Researcher: The target is nucleoside triphosphate pyrophosphatase from Alphaproteobacteria.

Target sequence: MSFLDKQKKELVLSSSSKNRKLILEKTGVPFEVFTPDICEFPLEKEDPIHMTKRLSFEKGLLAKKKFKKKFIISADTAVFSRKKIINKTRDIAQATLNLKILSGRRHKVYTGITFFTNSGKYYQYVCKSIVKFKLLDDKDIENYINTNEWKDCAGSYSIQGFAESFVELLSGSYSNVVGLPMHKIYNLLKSNKLI

Starting nanobody, numbered sequentially: EVQLVESGGGVVQPGGSLRLSCAASGFSVSTNAEYWYRQAAGIERELIARIFSDGSIGYVDSVKGRFTISRDNSENTMYLQMNSLRAEDTGLYYCAKVVRDSSGRWQLIWGQGTLVTVSS

Predicted complex (target, then binder):
Amino acid sequence: MSFLDKQKKELVLSSSSKNRKLILEKTGVPFEVFTPDICEFPLEKEDPIHMTKRLSFEKGLLAKKKFKKKFIISADTAVFSRKKIINKTRDIAQATLNLKILSGRRHKVYTGITFFTNSGKYYQYVCKSIVKFKLLDDKDIENYINTNEWKDCAGSYSIQGFAESFVELLSGSYSNVVGLPMHKIYNLLKSNKLI
Amino acid sequence: EVQLVESGGGVVQPGGSLRLSCAASGFSVSTNAEYWYRQAAGIERELIARIFSDGSIGYVDSVKGRFTISRDNSENTMYLQMNSLRAEDTGLYYCAKVVRDSSGRWQLIWGQGTLVTVSS
Repeated sequence: MSFLDKQKKELVLSSSSKNRKLILEKTGVPFEVFTPDICEFPLEKEDPIHMTKRLSFEKGLLAKKKFKKKFIISADTAVFSRKKIINKTRDIAQATLNLKILSGRRHKVYTGITFFTNSGKYYQYVCKSIVKFKLLDDKDIENYINTNEWKDCAGSYSIQGFAESFVELLSGSYSNVVGLPMHKIYNLLKSNKLI
Repeated sequence: EVQLVESGGGVVQPGGSLRLSCAASGFSVSTNAEYWYRQAAGIERELIARIFSDGSIGYVDSVKGRFTISRDNSENTMYLQMNSLRAEDTGLYYCAKVVRDSSGRWQLIWGQGTLVTVSS
């Protein structure tokens, strides 16, 4: 790590998500990655807006303990269909169920963002997108499961990959569905003179 | 509505064979996929074999060539024939199904498990 790299890294991304890292890299702003270790399951009867705000805050707070004088971005993404949050999984049978639930229907994707300033104040935002999948037959699901792209993704799909083939409609931010809404992130970075 | 009951587990010596059954009862509109999982002590449940409604079958490498999944739709029963058993095959064996219930909702149903012990 060079001296210049340390001086330019005023921003921390608190996320274990490869996709969020890739999105933030597109800004060209130098940042460090902090990997938070928290329980990411919903609370009993928790709605997705509350869940994404709570979990993004918890992730950001862990990073703030280590990076007290830096800007921190954290996020949490929830897929919501038919009054249920569709949690991420690594289990094939559960992922198959999740894809059957999403098949042929609209679902909502919420991403909550918590942003800590370098002075320690924080702000929260929630973005919503709507995604509609085509009707998925057994072969569609089998082929997608075999890609492994679904592992650890909310809703058991990654729109950046093969699952875009399933998307008939997207309303709202594409990068919100990926996990980090770029229009909001850009405004936060600009307002804080990081861009 | 749908219930799954595994049977056929027991104690067997290395190199031996067992045949597990997964009997389904109750109402479902359709079945999408059927699975066998196993869980060794202290380890997360792992998929070992699957069969889709179109008859396509998949196995994980550790059981390929030794285990055979099959289905008898007339008896509403799925089977796992396990040959050439090894000590590392010891664990609880679960069947699971992704089914559509009478209200049109998709569900993942698990059985209670049947114990397989491979020891000399």

Modeller: All structures and binding outcomes here are computed predictions, not measurements.

Researcher: What does N32W/Q107E do to the starting nanobody?

Modeller: Predicted affinity decreases sharply. Originally, N32 in CDR1 rests against target K100 and hydrogen-bonds to target D138, while Q107 in CDR3 only grazes target L97. The variant cannot be placed reliably. Tryptophan may be too bulky for that polar spot, but either mutation could be responsible.

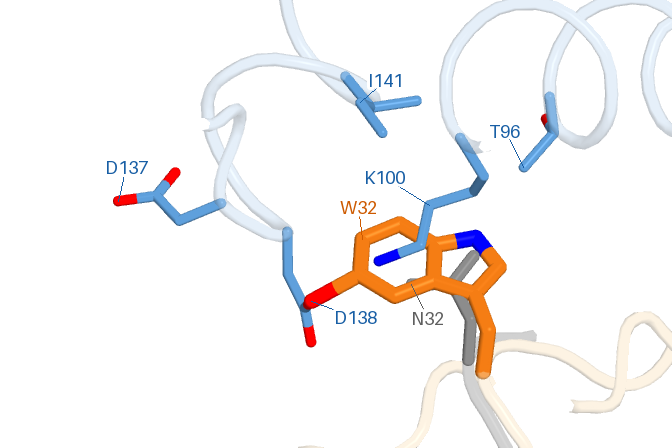
N32W near target K100 and D138, with the old side chain gray, the new one orange and target residues blue. Dashes in these pictures mark polar contacts in a single prediction; only those that persist from model to model count as bonds in the text.

Researcher: And G104D/L108W, both in CDR3?

Modeller: The modelled interaction gets much weaker, with no dependable binding arrangement. Binder G104 hardly reaches target R82, whereas L108 lies against the target helix at A93, Q94 and L97. Crowding that helix with a large ring is one plausible cause.

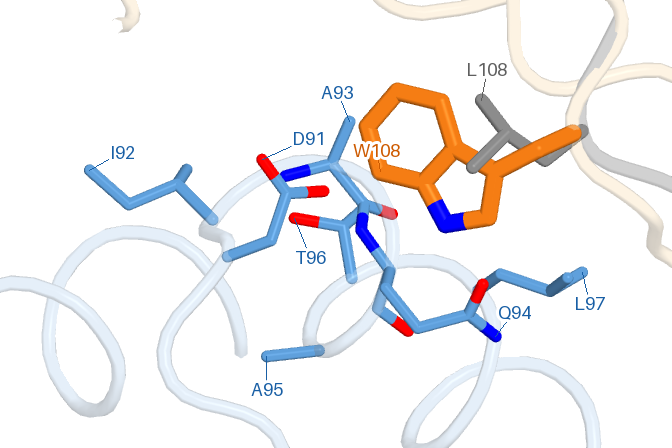
L108W superimposed on the earlier pose, beside target A93, Q94 and L97.

Researcher: How does Y35D/V98L fare?

Modeller: It is predicted to be very damaging, and the docking becomes uncertain. Binder Y35 normally covers target A93 and hydrogen-bonds to T96, while binder V98 meets target L97. Aspartate would put a short, charged group where a ring covers the helix, though the leucine may also contribute.

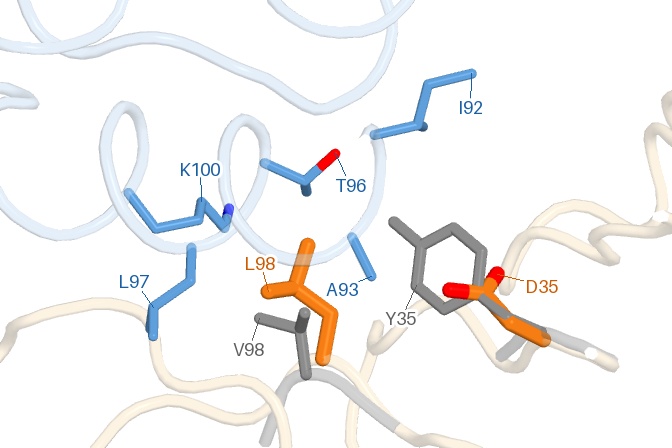
Y35D/V98L overlaid on the earlier pose, with target A93, T96 and L97.

Researcher: What about V98I alone?

Modeller: Predicted affinity increases, so this design becomes the reference for further mutations. Isoleucine keeps valine's contact with target L97 and also reaches T96. Its extra carbon probably fills space against the helix while preserving valine's branching near the backbone.

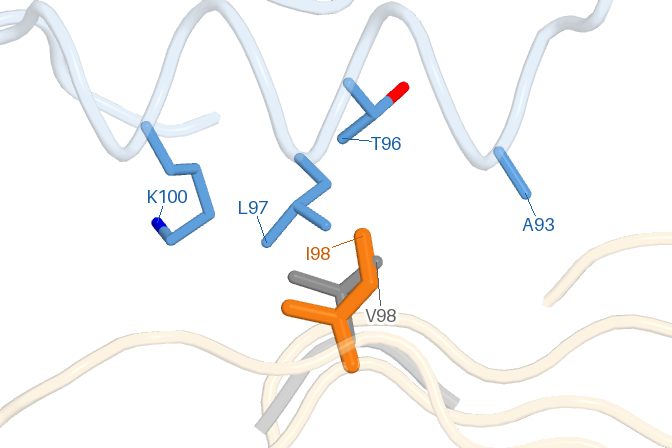
V98I beside target T96 and L97.

Researcher: What happens on adding N32Y/W106Y?

Modeller: The pair is predicted to be tolerated, without benefit, so the reference stays. Binder Y32 retains the hydrogen bond to target D138 and adds packing there. In CDR3, Y106 leans on target K100 as tryptophan does. Both replacements appear to do much the same jobs as before.

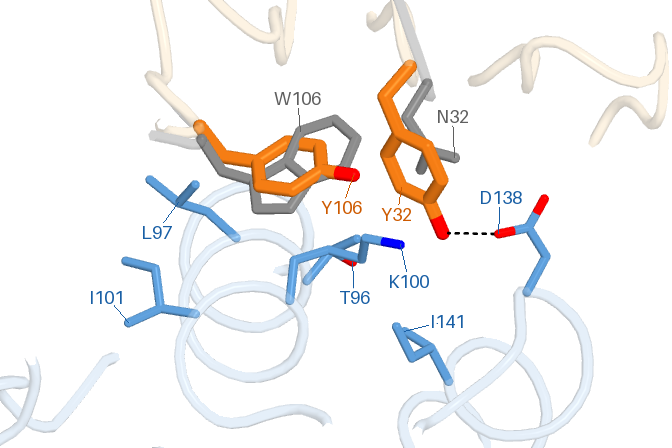
N32Y/W106Y with target K100, I101 and D138.

Researcher: And F52Y/G104R?

Modeller: Predicted affinity is about unchanged, and neither mutation is kept. In CDR2, Y52 preserves the ring's contact with target E142 and adds D138, while binder S56 gains a hydrogen bond to E142. Binder R104, like glycine, scarcely meets target R82. The added contacts bring no evident advantage.

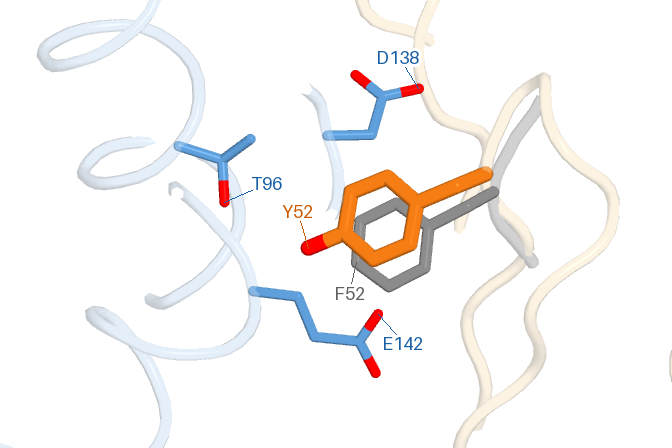
F52Y among target T96, D138 and E142.

Researcher: What comes of D54S/Q107Y?

Modeller: The modelled interaction gets stronger, and both mutations join the reference. Binder D54 has no stable partner, and serine only brushes target D138; binder position 107 stays marginal to target L97. Elsewhere, hydrogen bonds form from binder N32 to target K100 and from binder S56 to target E142. Removing negative charge near an acidic patch may help, but that effect is not isolated.

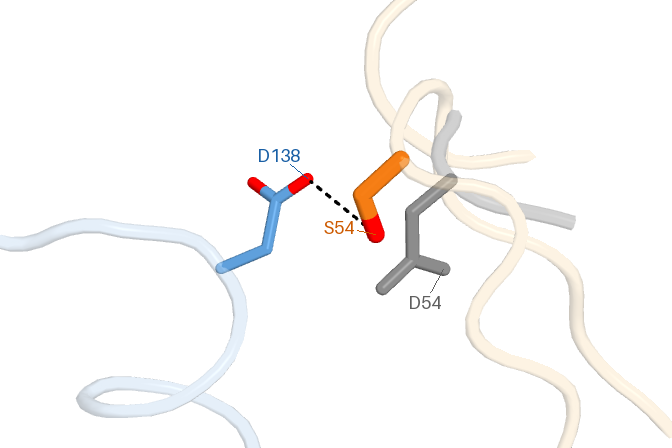
D54S next to target D138.

Researcher: How does W106M compare with that?

Modeller: Predicted affinity holds roughly level, so tryptophan stays. Methionine maintains contact with target K100 and reaches I101. Binder F52 picks up target T96, while binder N32 loses its hydrogen bond to target D138. A flexible hydrophobic chain can apparently stand in for the ring.

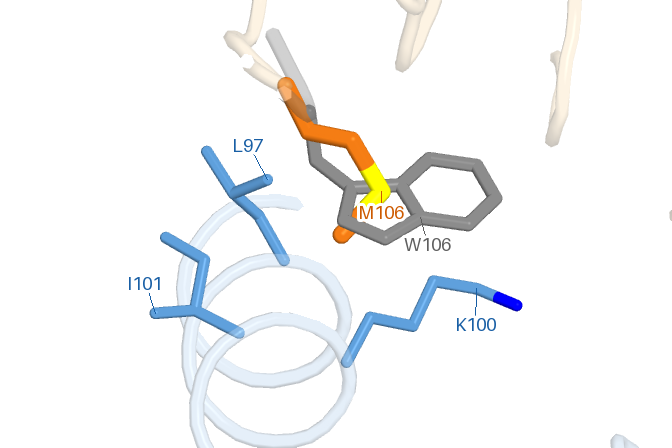
W106M with target L97, K100 and I101.

Researcher: What about R105E/L108P in the binder?

Modeller: Together they are predicted to be severely damaging. Binder E105 forms a salt bridge with target R82, which the arginine only skims. However, proline trades leucine's contacts with target A93 and Q94 for L97, binder R100 approaches the like-charged target R105, and binder N32 loses its bond to target D138. Proline may distort CDR3 enough to outweigh the salt bridge.

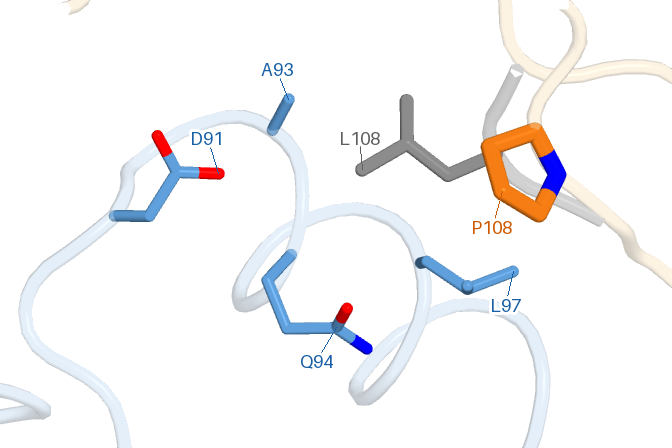
L108P beside target A93, Q94 and L97.

Researcher: And F52L/S54D?

Modeller: The modelled interaction is about as strong as before, and the reference stands. Leucine keeps target E142 but loses D138, and aspartate finds no lasting partner. Binder Y35 and S56 lose hydrogen bonds, while binder I98 gains contact with target K100. Negative charge at binder position 54 thus seems acceptable, at least alongside L52.

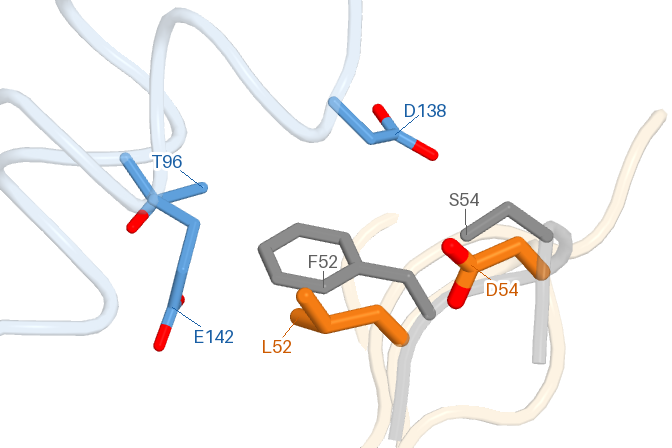
F52L/S54D near target D138 and E142.

Researcher: What does the binder do with R105S/L108Q?

Modeller: Its predicted affinity decreases steeply, and no convincing complex emerges. In the reference, binder R105 makes little contact, whereas L108 sits on target A93 and Q94. Polar glutamine may be a poor substitute for that packing, although the serine cannot be cleared of blame.

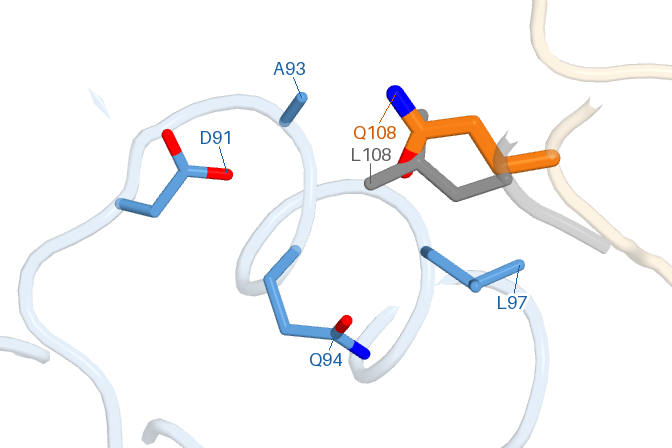
L108Q placed on the earlier pose, near target A93, Q94 and L97.

Researcher: How about E34M/R105D?

Modeller: This pair is predicted to be advantageous and is carried forward. Binder D105 makes a salt bridge to target R82, replacing a like charge with an opposite one. Binder position 34 has no consistent target contact before or after. Binder F52 gains target I92, S54 bonds to target E142 and I98 reaches target K100, while binder N32 lets go of target K100 and D138. The salt bridge is an appealing explanation, but M34 could act indirectly.

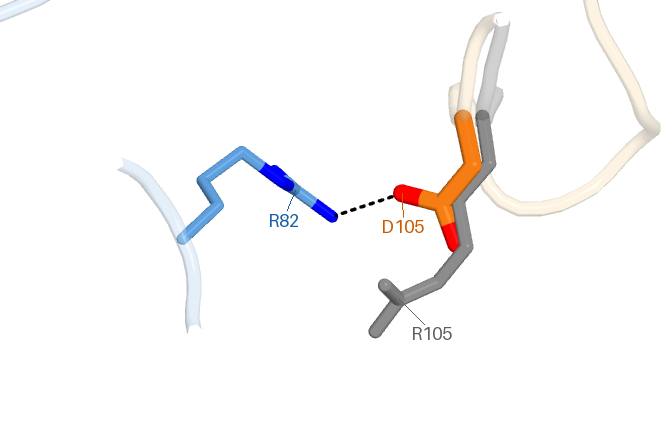
Binder R105D with target R82.

Researcher: What follows from F52Y/S54R?

Modeller: The modelled interaction gets far weaker. Binder F52 now nestles against target I92, E142 and I145, and tyrosine retains only E142. Arginine gives up serine's hydrogen bond to E142 and sits near the positive target K139; binder S53 also loses its bond to target D138. Since F52Y is tolerated in an earlier pairing, the cost may come from arginine or from the ring's changed surroundings.

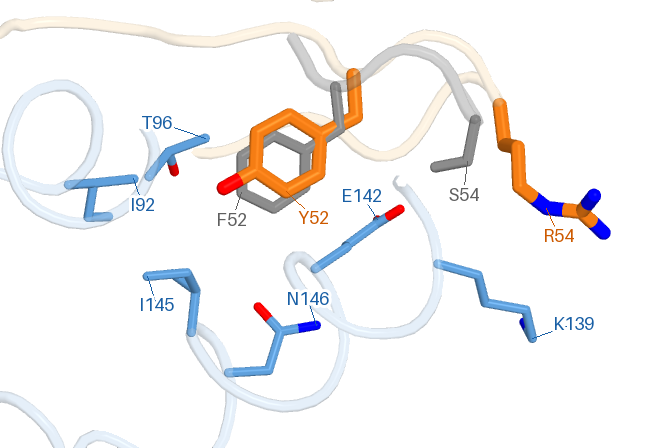
F52Y/S54R among target I92, K139, E142 and I145.

Researcher: And W106Q by itself?

Modeller: Predicted affinity decreases greatly, leaving no trustworthy pose. The reference tryptophan lies across target K100 and I101 and hydrogen-bonds to the K100 backbone. Given the earlier tolerance of methionine, glutamine probably lacks the hydrophobic surface this position needs.

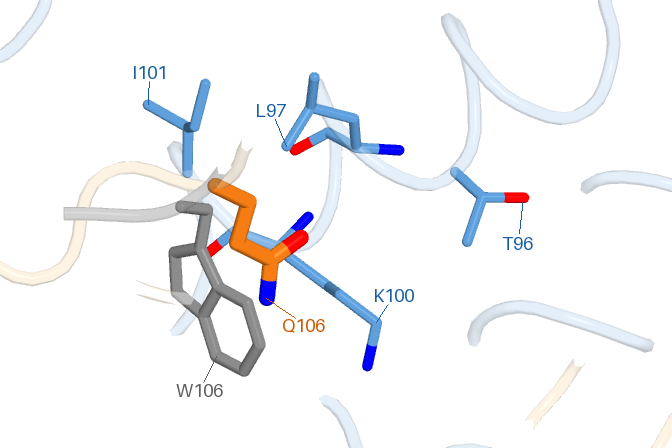
W106Q mapped onto the earlier pose, beside target K100 and I101.

Researcher: What about D105F/W106Y?

Modeller: That is predicted to be highly damaging. Phenylalanine forfeits the salt bridge to target R82. Tyrosine still covers target K100 and I101 but lacks the backbone hydrogen bond. Its earlier tolerance points toward the lost charge, though both losses may matter here.

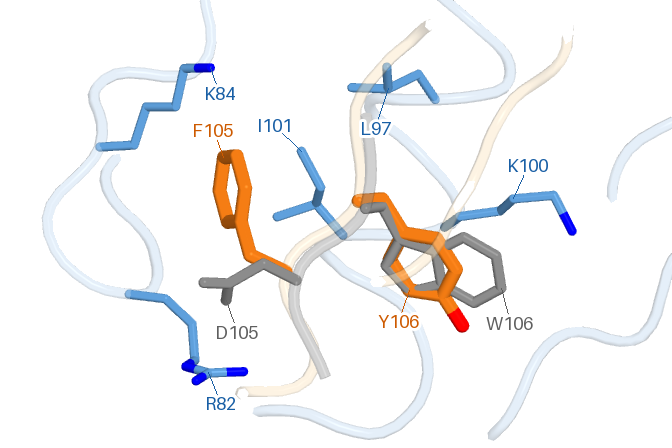
D105F/W106Y with target R82, K100 and I101.

Researcher: How does W106D/L108H do?

Modeller: The modelled interaction becomes much weaker, and the binder's placement is unresolved. Binder W106 and L108 normally cover target K100, I101 and L97. More polar replacements presumably suit that stretch of helix poorly, even with a lysine available to pair with aspartate.

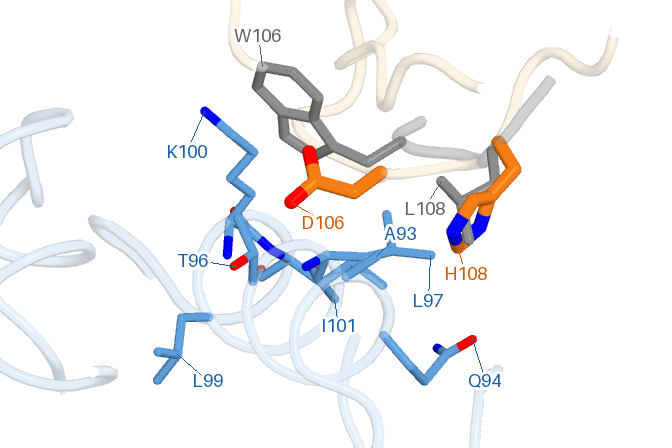
W106D/L108H overlaid on the earlier pose, along target L97, K100 and I101.

Researcher: And S54R/S56H?

Modeller: Predicted affinity decreases. Arginine replaces serine's hydrogen bond to target E142 with a salt bridge, lies against K139 and bonds to N143. Histidine loses serine's faint contact with E142, while binder S53 gains hydrogen bonds to it. These richer contacts do not explain the decline.

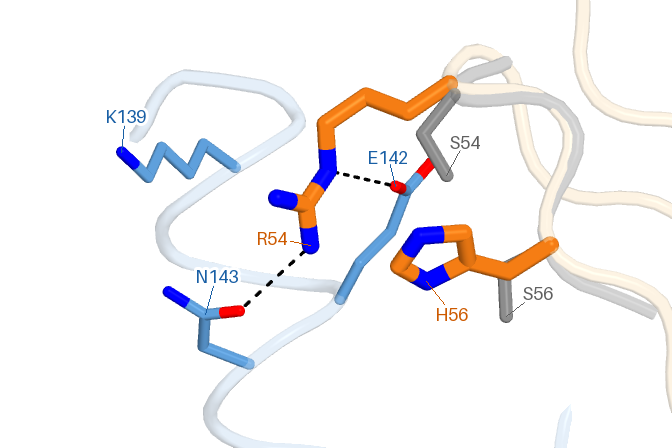
S54R/S56H near target K139, E142 and N143.

Researcher: Which design comes out best overall?

Modeller: The one carrying E34M/D54S/V98I/R105D/Q107Y. Its predicted affinity is far above the starting nanobody's, and its interface is modelled with confidence.

Its sequence: EVQLVESGGGVVQPGGSLRLSCAASGFSVSTNAMYWYRQAAGIERELIARIFSSGSIGYVDSVKGRFTISRDNSENTMYLQMNSLRAEDTGLYYCAKIVRDSSGDWYLIWGQGTLVTVSS

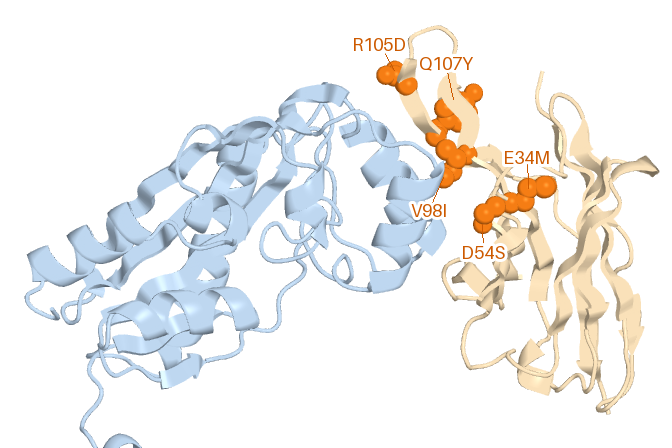
The whole final complex, with the target pale blue, the binder pale orange and side chains that differ from the start as orange spheres.

Researcher: So what does this target want from a binder?

Modeller: The predictions favor hydrophobic coverage of the target helix from I92 to I101. In CDR3, that means isoleucine at 98, leucine at 108 and tryptophan at 106, where methionine is tolerated in an earlier design. Binder Y35, Y37 and L47 cover the helix's beginning, with Y37 bonding to target D91, though Y37 and L47 are never varied.

Around that core, the favored binder has aspartate at 105 facing target R82, phenylalanine at 52 against target I92, E142 and I145, and small hydrogen-bonding serines at 53 and 54 beside target D138 and E142.

The predictions argue against glutamine at binder position 106. With evidence only from paired mutations, they also disfavor aspartate at 35 or 106, tryptophan at 32, arginine at 54, phenylalanine at 105 and replacing L108.